Client: Which surface does my minibinder cover on its target, a Type VI secretion system amidase immunity protein from Xenorhabdus?

The target: MKRLLLPLFLIPFFSYAAHANINKTAETYCDLFGKASVDAFKTNDSPDVIAQRVFSKLNYKGFDLKEIHSNKDEFIASIKQTVTEVRKNKRTFPNNQNFDESLDKSVKACKEKTRHALSQSIK

The 93-residue starting binder: FDDLDDEIEKKLEEIAKEDGGENEKELQELFPKFLAILWIYPLLSAFARQVKEKKKDDKDDKDAEEELEELEEREEEAEKELKEILEELKKLQ

Predicted complex (target, then binder):
């Protein structure tokens, strides 16, 4: 109970903390898809193996999928779709560095768009 | 969105099978854009549906109406980006 109460003069700081939670959520979500993509490109692990590994990391980080209105089955399906698409396009990227540079654009765009959507939902 | 998603997936695969890697740079620019939208669009759709349910319970909720309009705008932007990716892929064929 007492840890849920903020001093009145920290009200501006409370608004700042809400924005920090949005950023952390967006970073975690998008970084997990990035990890799945790296695993898909650099390993031969099955989509199922990669999805379970990424889901285990999501749980280790304590990420609650309800915060993004999702669930385990939807998340695993999305990761498996990502793995499949990366592998279908593996030959488009001649080496690991080229893939990593392109993937960084995907992850950054994901973080910006997810943060924006979360900001609208928190209102 | 599903039809655009499926068509883009098909064209990416078709163009990647073409010899010589002539379109390598263009594919390297288009695929990461497509990938980001694959991750985001379901999230936008889920948020919009949830706000629509909230609005059904309180039709005078102006904050929910504004939130829905902004989310629908983001969905439309994502669909427009997919259409642009598809048009660029068609130019490579």
């Amino acid at each position: 109970m007492k840890r849920l109460l903020l001093p009145l003069f920290l009200i501006p700081f409370f608004s700042y903390a809400a924005h920090a939670n949005i950023n952390k959520t967006a970073e975690t979500y998008c970084d997990l898809f990035g990890k799945a993509s790296v695993d898909a490109f650099k390993t031969n692990d099955s989509p199922d193996v990669i999805a379970q590994r990424v889901f285990s990391k999501l749980n280790y980080k304590g990420f609650d999928l309800k915060e993004i209105h999702s669930n385990k089955d939807e998340f695993i399906a999305s990761i498996k779709q990502t793995v499949t698409e990366v592998r279908k396009n593996k030959r488009t990227f001649p080496n690991n560095q080229n893939f990593d540079e392109s993937l960084d654009k995907s992850v950054k765009a994901c973080k910006e768009k997810t943060r924006h959507a979360l900001s609208q939902s928190i209102k | 969105f599903d039809d655009l998603d499926d068509e883009i997936e098909k064209k990416l695969e078709e163009i990647a099978k073409e010899d010589g890697g002539e379109n390598e740079k263009e594919l390297q620019e288009l695929f990461p854009k497509f990938l980001a939208i694959l991750w985001i669009y379901p999230l936008l759709s889920a948020f919009a549906r949830q706000v629509k349910e909230k609005k059904k319970d309180d039709k005078d909720d102006k904050d929910a109406e504004e939130e829905l309009e902004e989310l629908e705008e983001r969905e439309e932007e994502a669909e427009k980006e997919l259409k642009e990716i598809l048009e660029e892929l068609k130019k490579l064929q």

Consultant: It covers a mostly helical face. The binder's second helix lies across hydrophobic target patches around V86 and F93, F33 and C110, and I68 and L118. Its first helix flanks target E85, and its third runs past target K113 and Q120. All structures and binding outcomes here are computed predictions, not measurements.

Each trial is compared with the reference, the best design so far. Mutated positions are the binder's, and the partners I name for them are the target's.

Client: What does L35P do in the first trial?

Consultant: It comes out far behind in the prediction. L35, in helix 2, only brushes S37, T82, V86, L103 and S106, yet the proline variant cannot be placed reliably. Proline lacks a backbone amide hydrogen, so it probably disturbs the main contact helix.

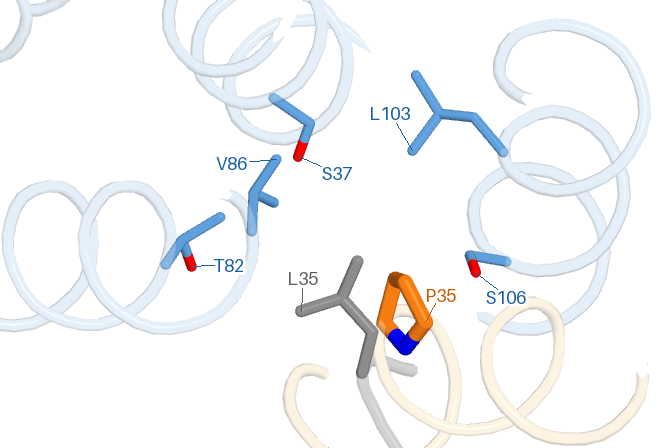
L35P near target S37, T82, V86, L103 and S106, with the old side chain gray, the new one orange and target residues blue. These views use one predicted model apiece and draw its polar contacts as dashes; a bond that most other predictions lack is treated as absent in the text.

Client: And F31Y/L38T?

Consultant: The pair is predicted to be neutral and is not kept. F31, in helix 2, rests against E85, V86, N89 and F93. In a shifted pose, tyrosine retains N89 and F93 and hydrogen bonds to the backbone of E85 and V86. Position 38 gives up only faint contact with Q81 and E85.

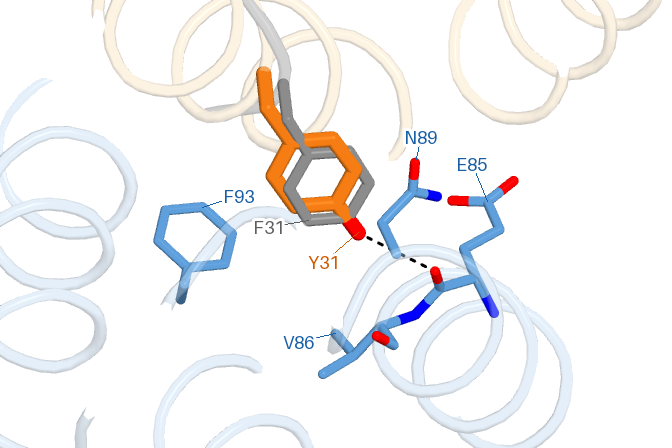
F31Y beside target E85, V86, N89 and F93.

Client: How does F31R fare?

Consultant: It is predicted to be deleterious. The ring that meets V86 and F93 is gone, and the binder's placement becomes uncertain. A positive charge may be hard to accommodate in this partly hydrophobic patch.

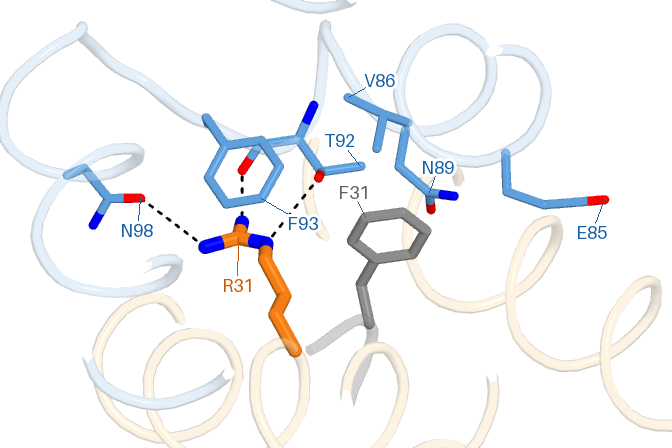
F31R with target E85, V86, N89 and F93.

Client: What about W39S?

Consultant: That comes out behind in the prediction. W39, midway along helix 2, nestles among F33, T82, S106, V107 and C110 and hydrogen bonds to T82. Serine keeps only F33 and a backbone hydrogen bond to Y29. The pose shifts and neighbors gain contacts, apparently too little to replace the large indole ring.

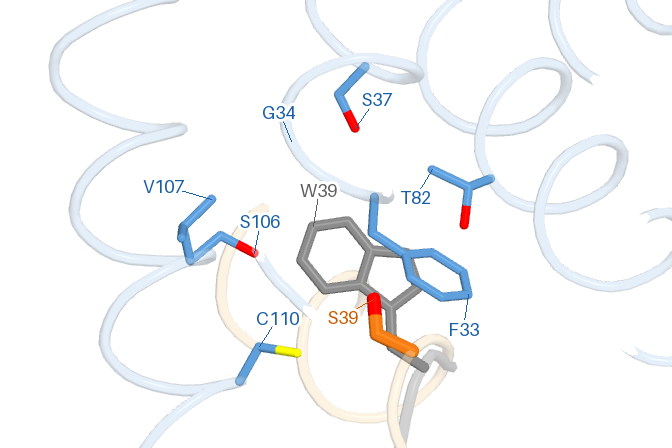
W39S among target F33, T82, S106, V107 and C110.

Client: What happens with L35R/E70D?

Consultant: The prediction puts it far behind, with no dependable pose. Arginine brings charge near V86 and L103, while aspartate shortens the helix 3 side chain that hydrogen bonds to Q120. Either could contribute.

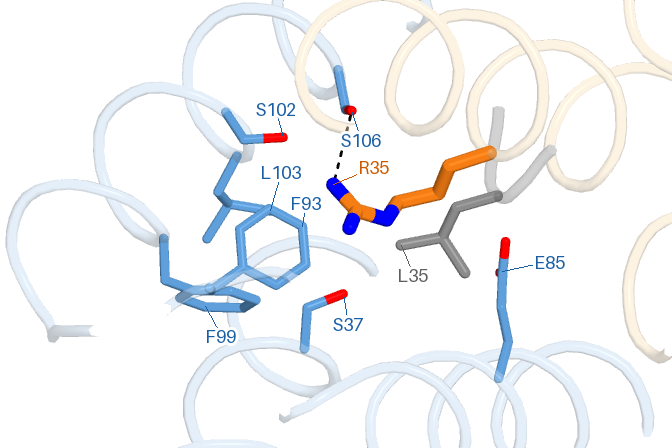
L35R near target S37, F93, L103 and S106.

Client: And D5S/F31Y?

Consultant: This pair is predicted to be deleterious, and its placement is unresolved. D5, in helix 1, only grazes Q81, and F31Y also appears in a neutral pair, so the contacts do not explain the result.

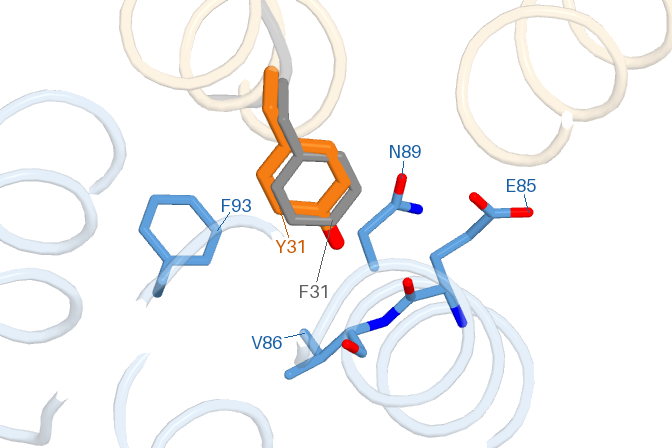
F31Y alongside target E85, V86, N89 and F93.

Client: How about D5N/W39V?

Consultant: It falls behind in the prediction. Position 5 still just skims Q81. Valine reaches F33 and C110 but loses tryptophan's other contacts, including the T82 hydrogen bond. The shifted pose adds salt bridges from binder E9 to K88 and binder R49 to E74. Alongside W39S, this suggests that a small side chain cannot fill the site, even a hydrophobic one.

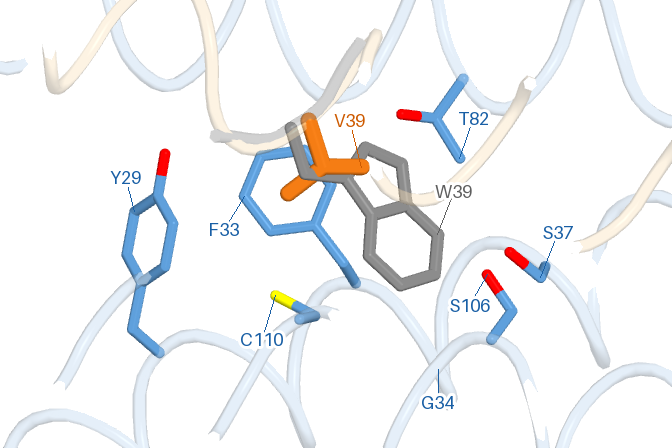
W39V among target Y29, F33, T82 and C110.

Client: What does E24F/A46Y give?

Consultant: It comes out far ahead in the prediction and becomes the reference. Near one end of helix 2, position 24 trades contact with P94 for R91 and T92. Toward the other, alanine hardly reaches H69, whereas tyrosine lies against H69, S70 and E74 and hydrogen bonds to E74. The pose shifts, and helix 1 gains contacts with Q81, K88 and R91. The rings plausibly extend the covered surface, but neither can take the credit alone.

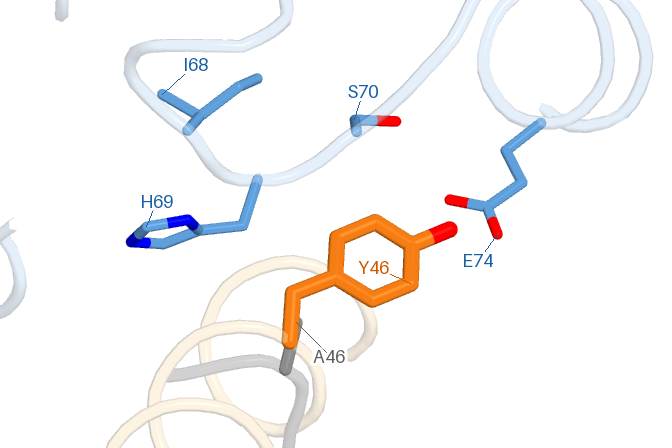
A46Y beside target I68, H69, S70 and E74.

Client: On that background, what about E81K?

Consultant: It is predicted to be strongly deleterious. Binder E81, in helix 3, forms a salt bridge with K113, while lysine finds no lasting partner. The pose shifts, and binder E9 loses target Q81 and E85. The charge pair probably helps position the binder, and a lysine could repel K113 instead.

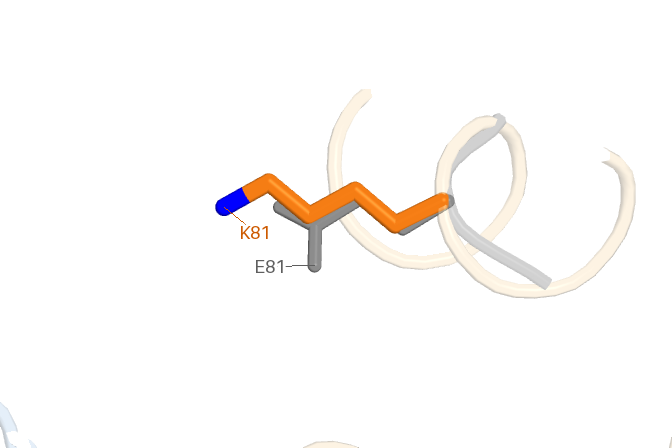
E81K on the binder, with no target residue close enough to draw.

Client: And F47R/E81L?

Consultant: That lands far behind in the prediction, without a trustworthy pose. F47, in helix 2, covers I68, H69, A117 and L118, a largely nonpolar patch that likely suits arginine poorly. Leucine also cannot form the K113 salt bridge, so the causes are inseparable.

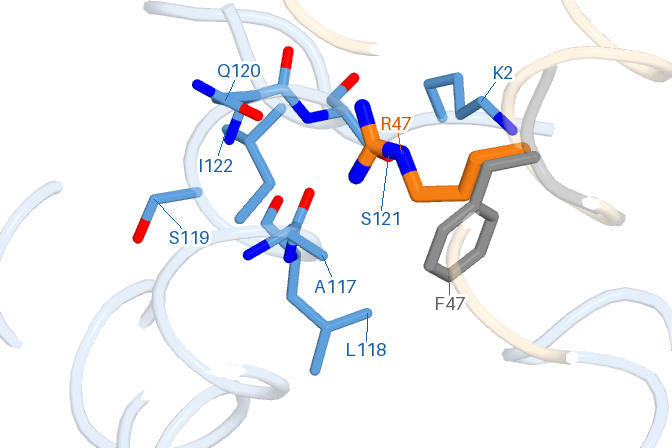
F47R near target A117, L118, Q120 and S121.

Client: What does R49F do?

Consultant: The predicted effect is strongly deleterious. Neither side chain at this helix 2 position holds a steady target contact. Binder W39 loses L103 and binder L71 gains Q120, but those changes hardly explain so large a drop.

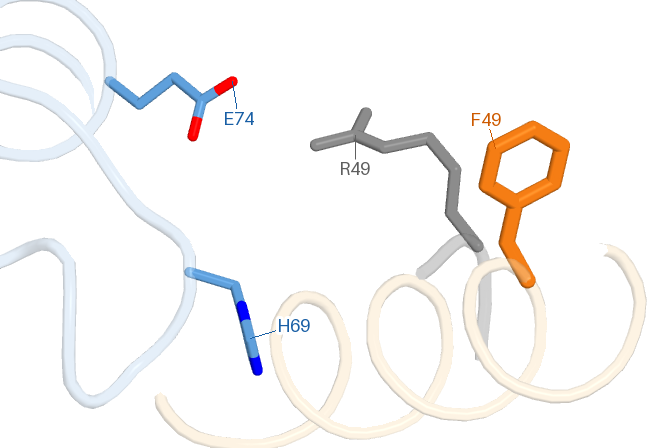
R49F with target H69 and E74.

Client: How does A16S/R74N compare?

Consultant: It comes out ahead in the prediction, and both mutations join the reference. Position 16, in helix 1, keeps its backbone hydrogen bond to R91. In helix 3, arginine leans on H116 and Q120, whereas asparagine meets A117 and hydrogen bonds to Q120. A few contacts elsewhere disappear. The short amide may suit this polar edge, though its effect is not isolated.

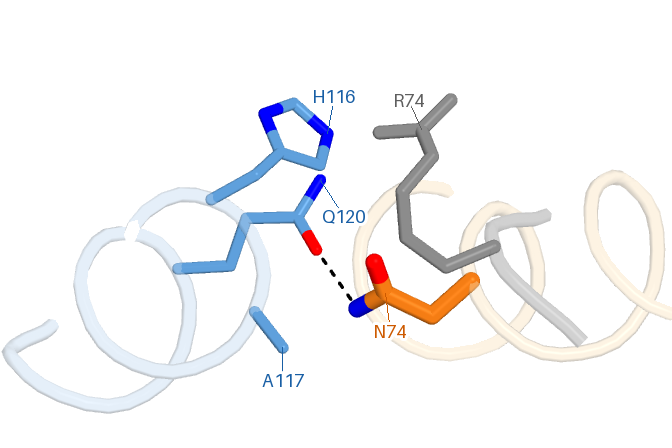
R74N beside target H116, A117 and Q120.

Client: What about L12Y/F31T?

Consultant: It trails far behind in the prediction and has no settled placement. L12, in helix 1, makes only glancing contact with N89. Threonine may be too short to span the patch from V86 to F93, but the bulkier tyrosine could also interfere.

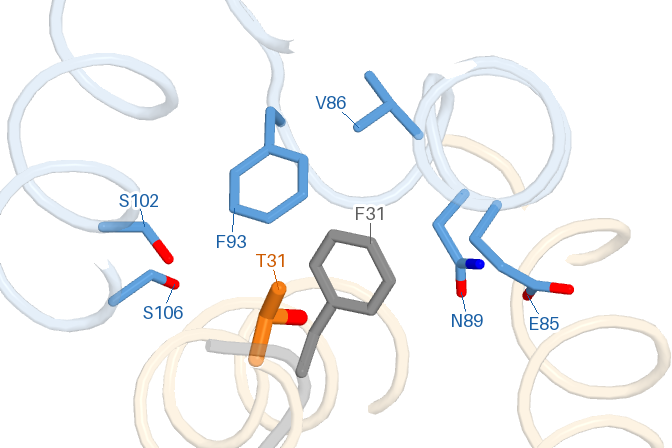
F31T near target E85, V86, N89 and F93.

Client: And A36R/P42N?

Consultant: Together they are predicted to be strongly deleterious. In helix 2, A36 sits against A109 and K113, and P42 against S70. The variant docks differently: arginine forms a salt bridge with target E74 and hydrogen bonds to target Q81, while asparagine hydrogen bonds to S106. The original fit may lack room for arginine, and new polar bonds need not mean a better interface.

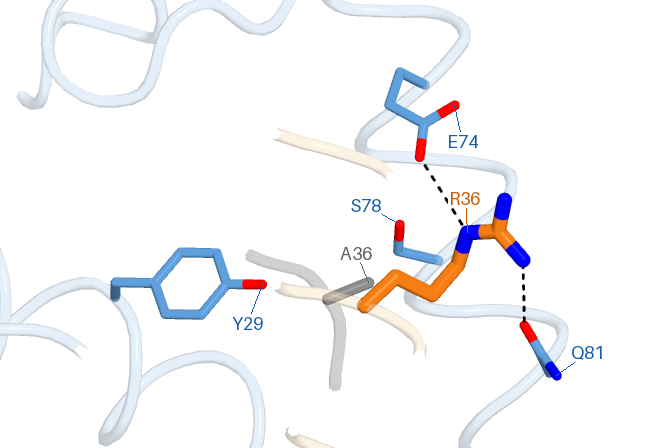
A36R with target Y29, E74, S78 and Q81.

Client: What comes of E13Q/F31Q?

Consultant: It comes out about level in the prediction, so the reference stands. Position 13, in helix 1, keeps K88 and adds a backbone hydrogen bond to N89. Q31 retains N89 and F93 but loses E85 and V86. New contacts with target R91, T92 and P94 may compensate. In this combination, position 31 manages without a ring.

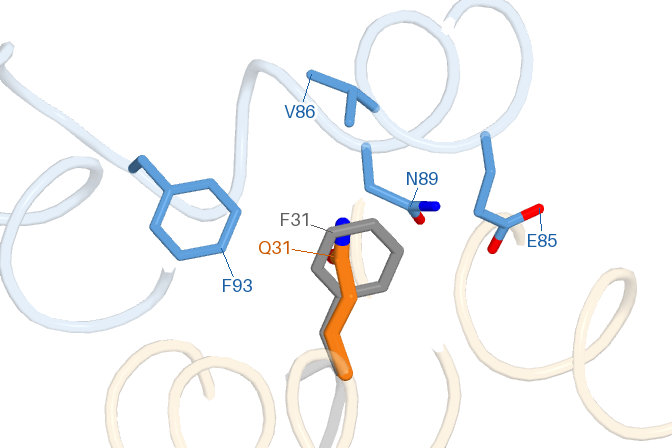
F31Q beside target E85, V86, N89 and F93.

Client: How about F31G/L43F?

Consultant: The prediction is strongly deleterious, with no reliable docking. Glycine removes the side chain facing F93 and tends to loosen helices. Phenylalanine may crowd the space where L43, also in helix 2, meets I68 and T114. The trial cannot separate these effects.

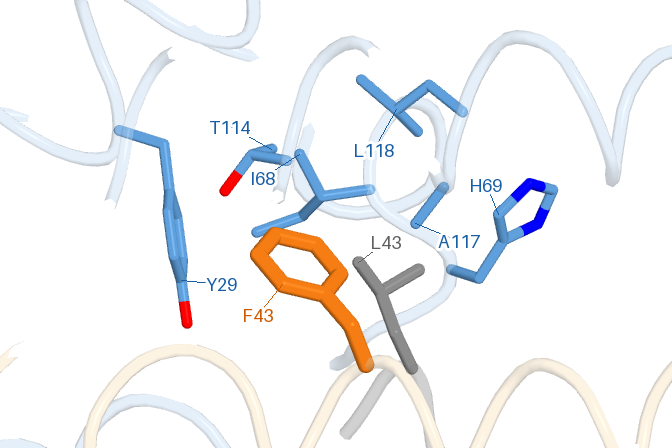
L43F among target Y29, I68, H69, T114 and L118.

Client: What does E70Q change?

Consultant: It is predicted to be neutral and is not carried forward. In the current reference, E70 forms a salt bridge with K123, while glutamine rests against Q120 instead. This peripheral charge pair seems more dispensable than the one with K113.

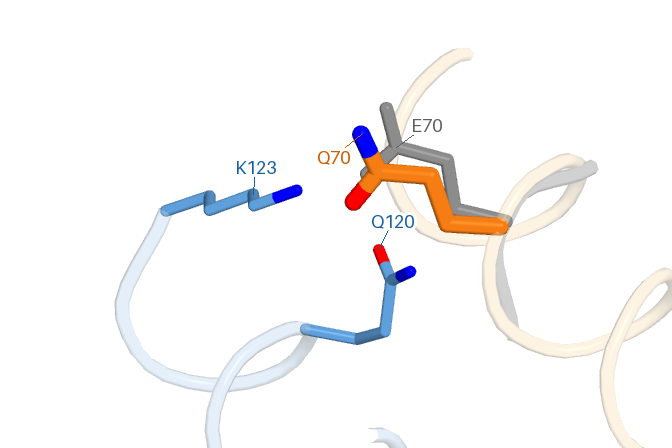
E70Q near target Q120 and K123.

Client: And F34Q?

Consultant: That is predicted to be beneficial and enters the reference. F34, in helix 2, scarcely reaches E85, and glutamine has no consistent partner. Nearby contacts rearrange: binder A36 trades A109 for S106, binder L43 trades T114 for H69, and binder I40 gains T114. Replacing a little-used hydrophobic ring may let the helix settle differently, but no direct contact explains the gain.

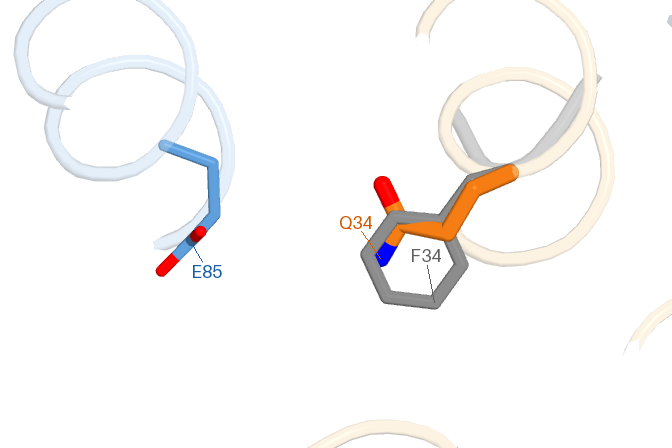
F34Q with target E85.

Client: What about E13I/L43I?

Consultant: It comes out behind in the prediction. Position 13 still meets K88. Position 43 keeps I68 but exchanges H69 and L118 for Y29, and binder L71 loses Q120 and S121. Isoleucine branches closer to the backbone and may fit less well there, though E13I could share responsibility.

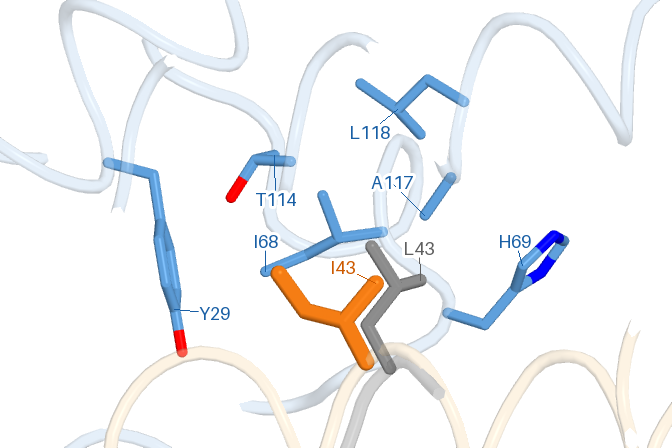
L43I among target Y29, I68, H69 and L118.

Client: Which design is best overall?

Consultant: The one carrying A16S/E24F/F34Q/A46Y/R74N. It comes out far ahead of the start in the prediction, with a confidently modelled interface.

Its sequence: FDDLDDEIEKKLEEISKEDGGENFKELQELFPKQLAILWIYPLLSYFARQVKEKKKDDKDDKDAEEELEELEENEEEAEKELKEILEELKKLQ

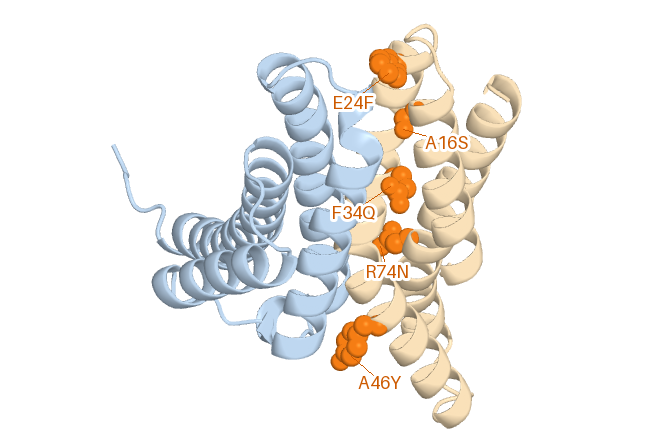
The whole final complex, with the target pale blue, the binder pale orange and side chains that differ from the start as orange spheres.

Client: So what does this target want from a binder?

Consultant: The predictions favor a central helix with a large aromatic at position 39, where tryptophan fills the site around target F33 and C110 and hydrogen bonds to T82. They favor keeping L43 and F47 over target I68 and L118, although that evidence comes from paired mutations. Position 31 appears to need an uncharged side chain long enough to reach target N89 and F93: phenylalanine, or in some combinations tyrosine or glutamine.

Around that core, the predictions favor aromatics at 24 and 46 together, the small polar pair S16 and N74, glutamine at 34, and an acidic residue at 81 facing target K113. They also favor retaining R49, for reasons the contacts leave open. They argue against proline at 35, shrinking 39, reversing the charge at 81, and placing arginine against the target's hydrophobic patches.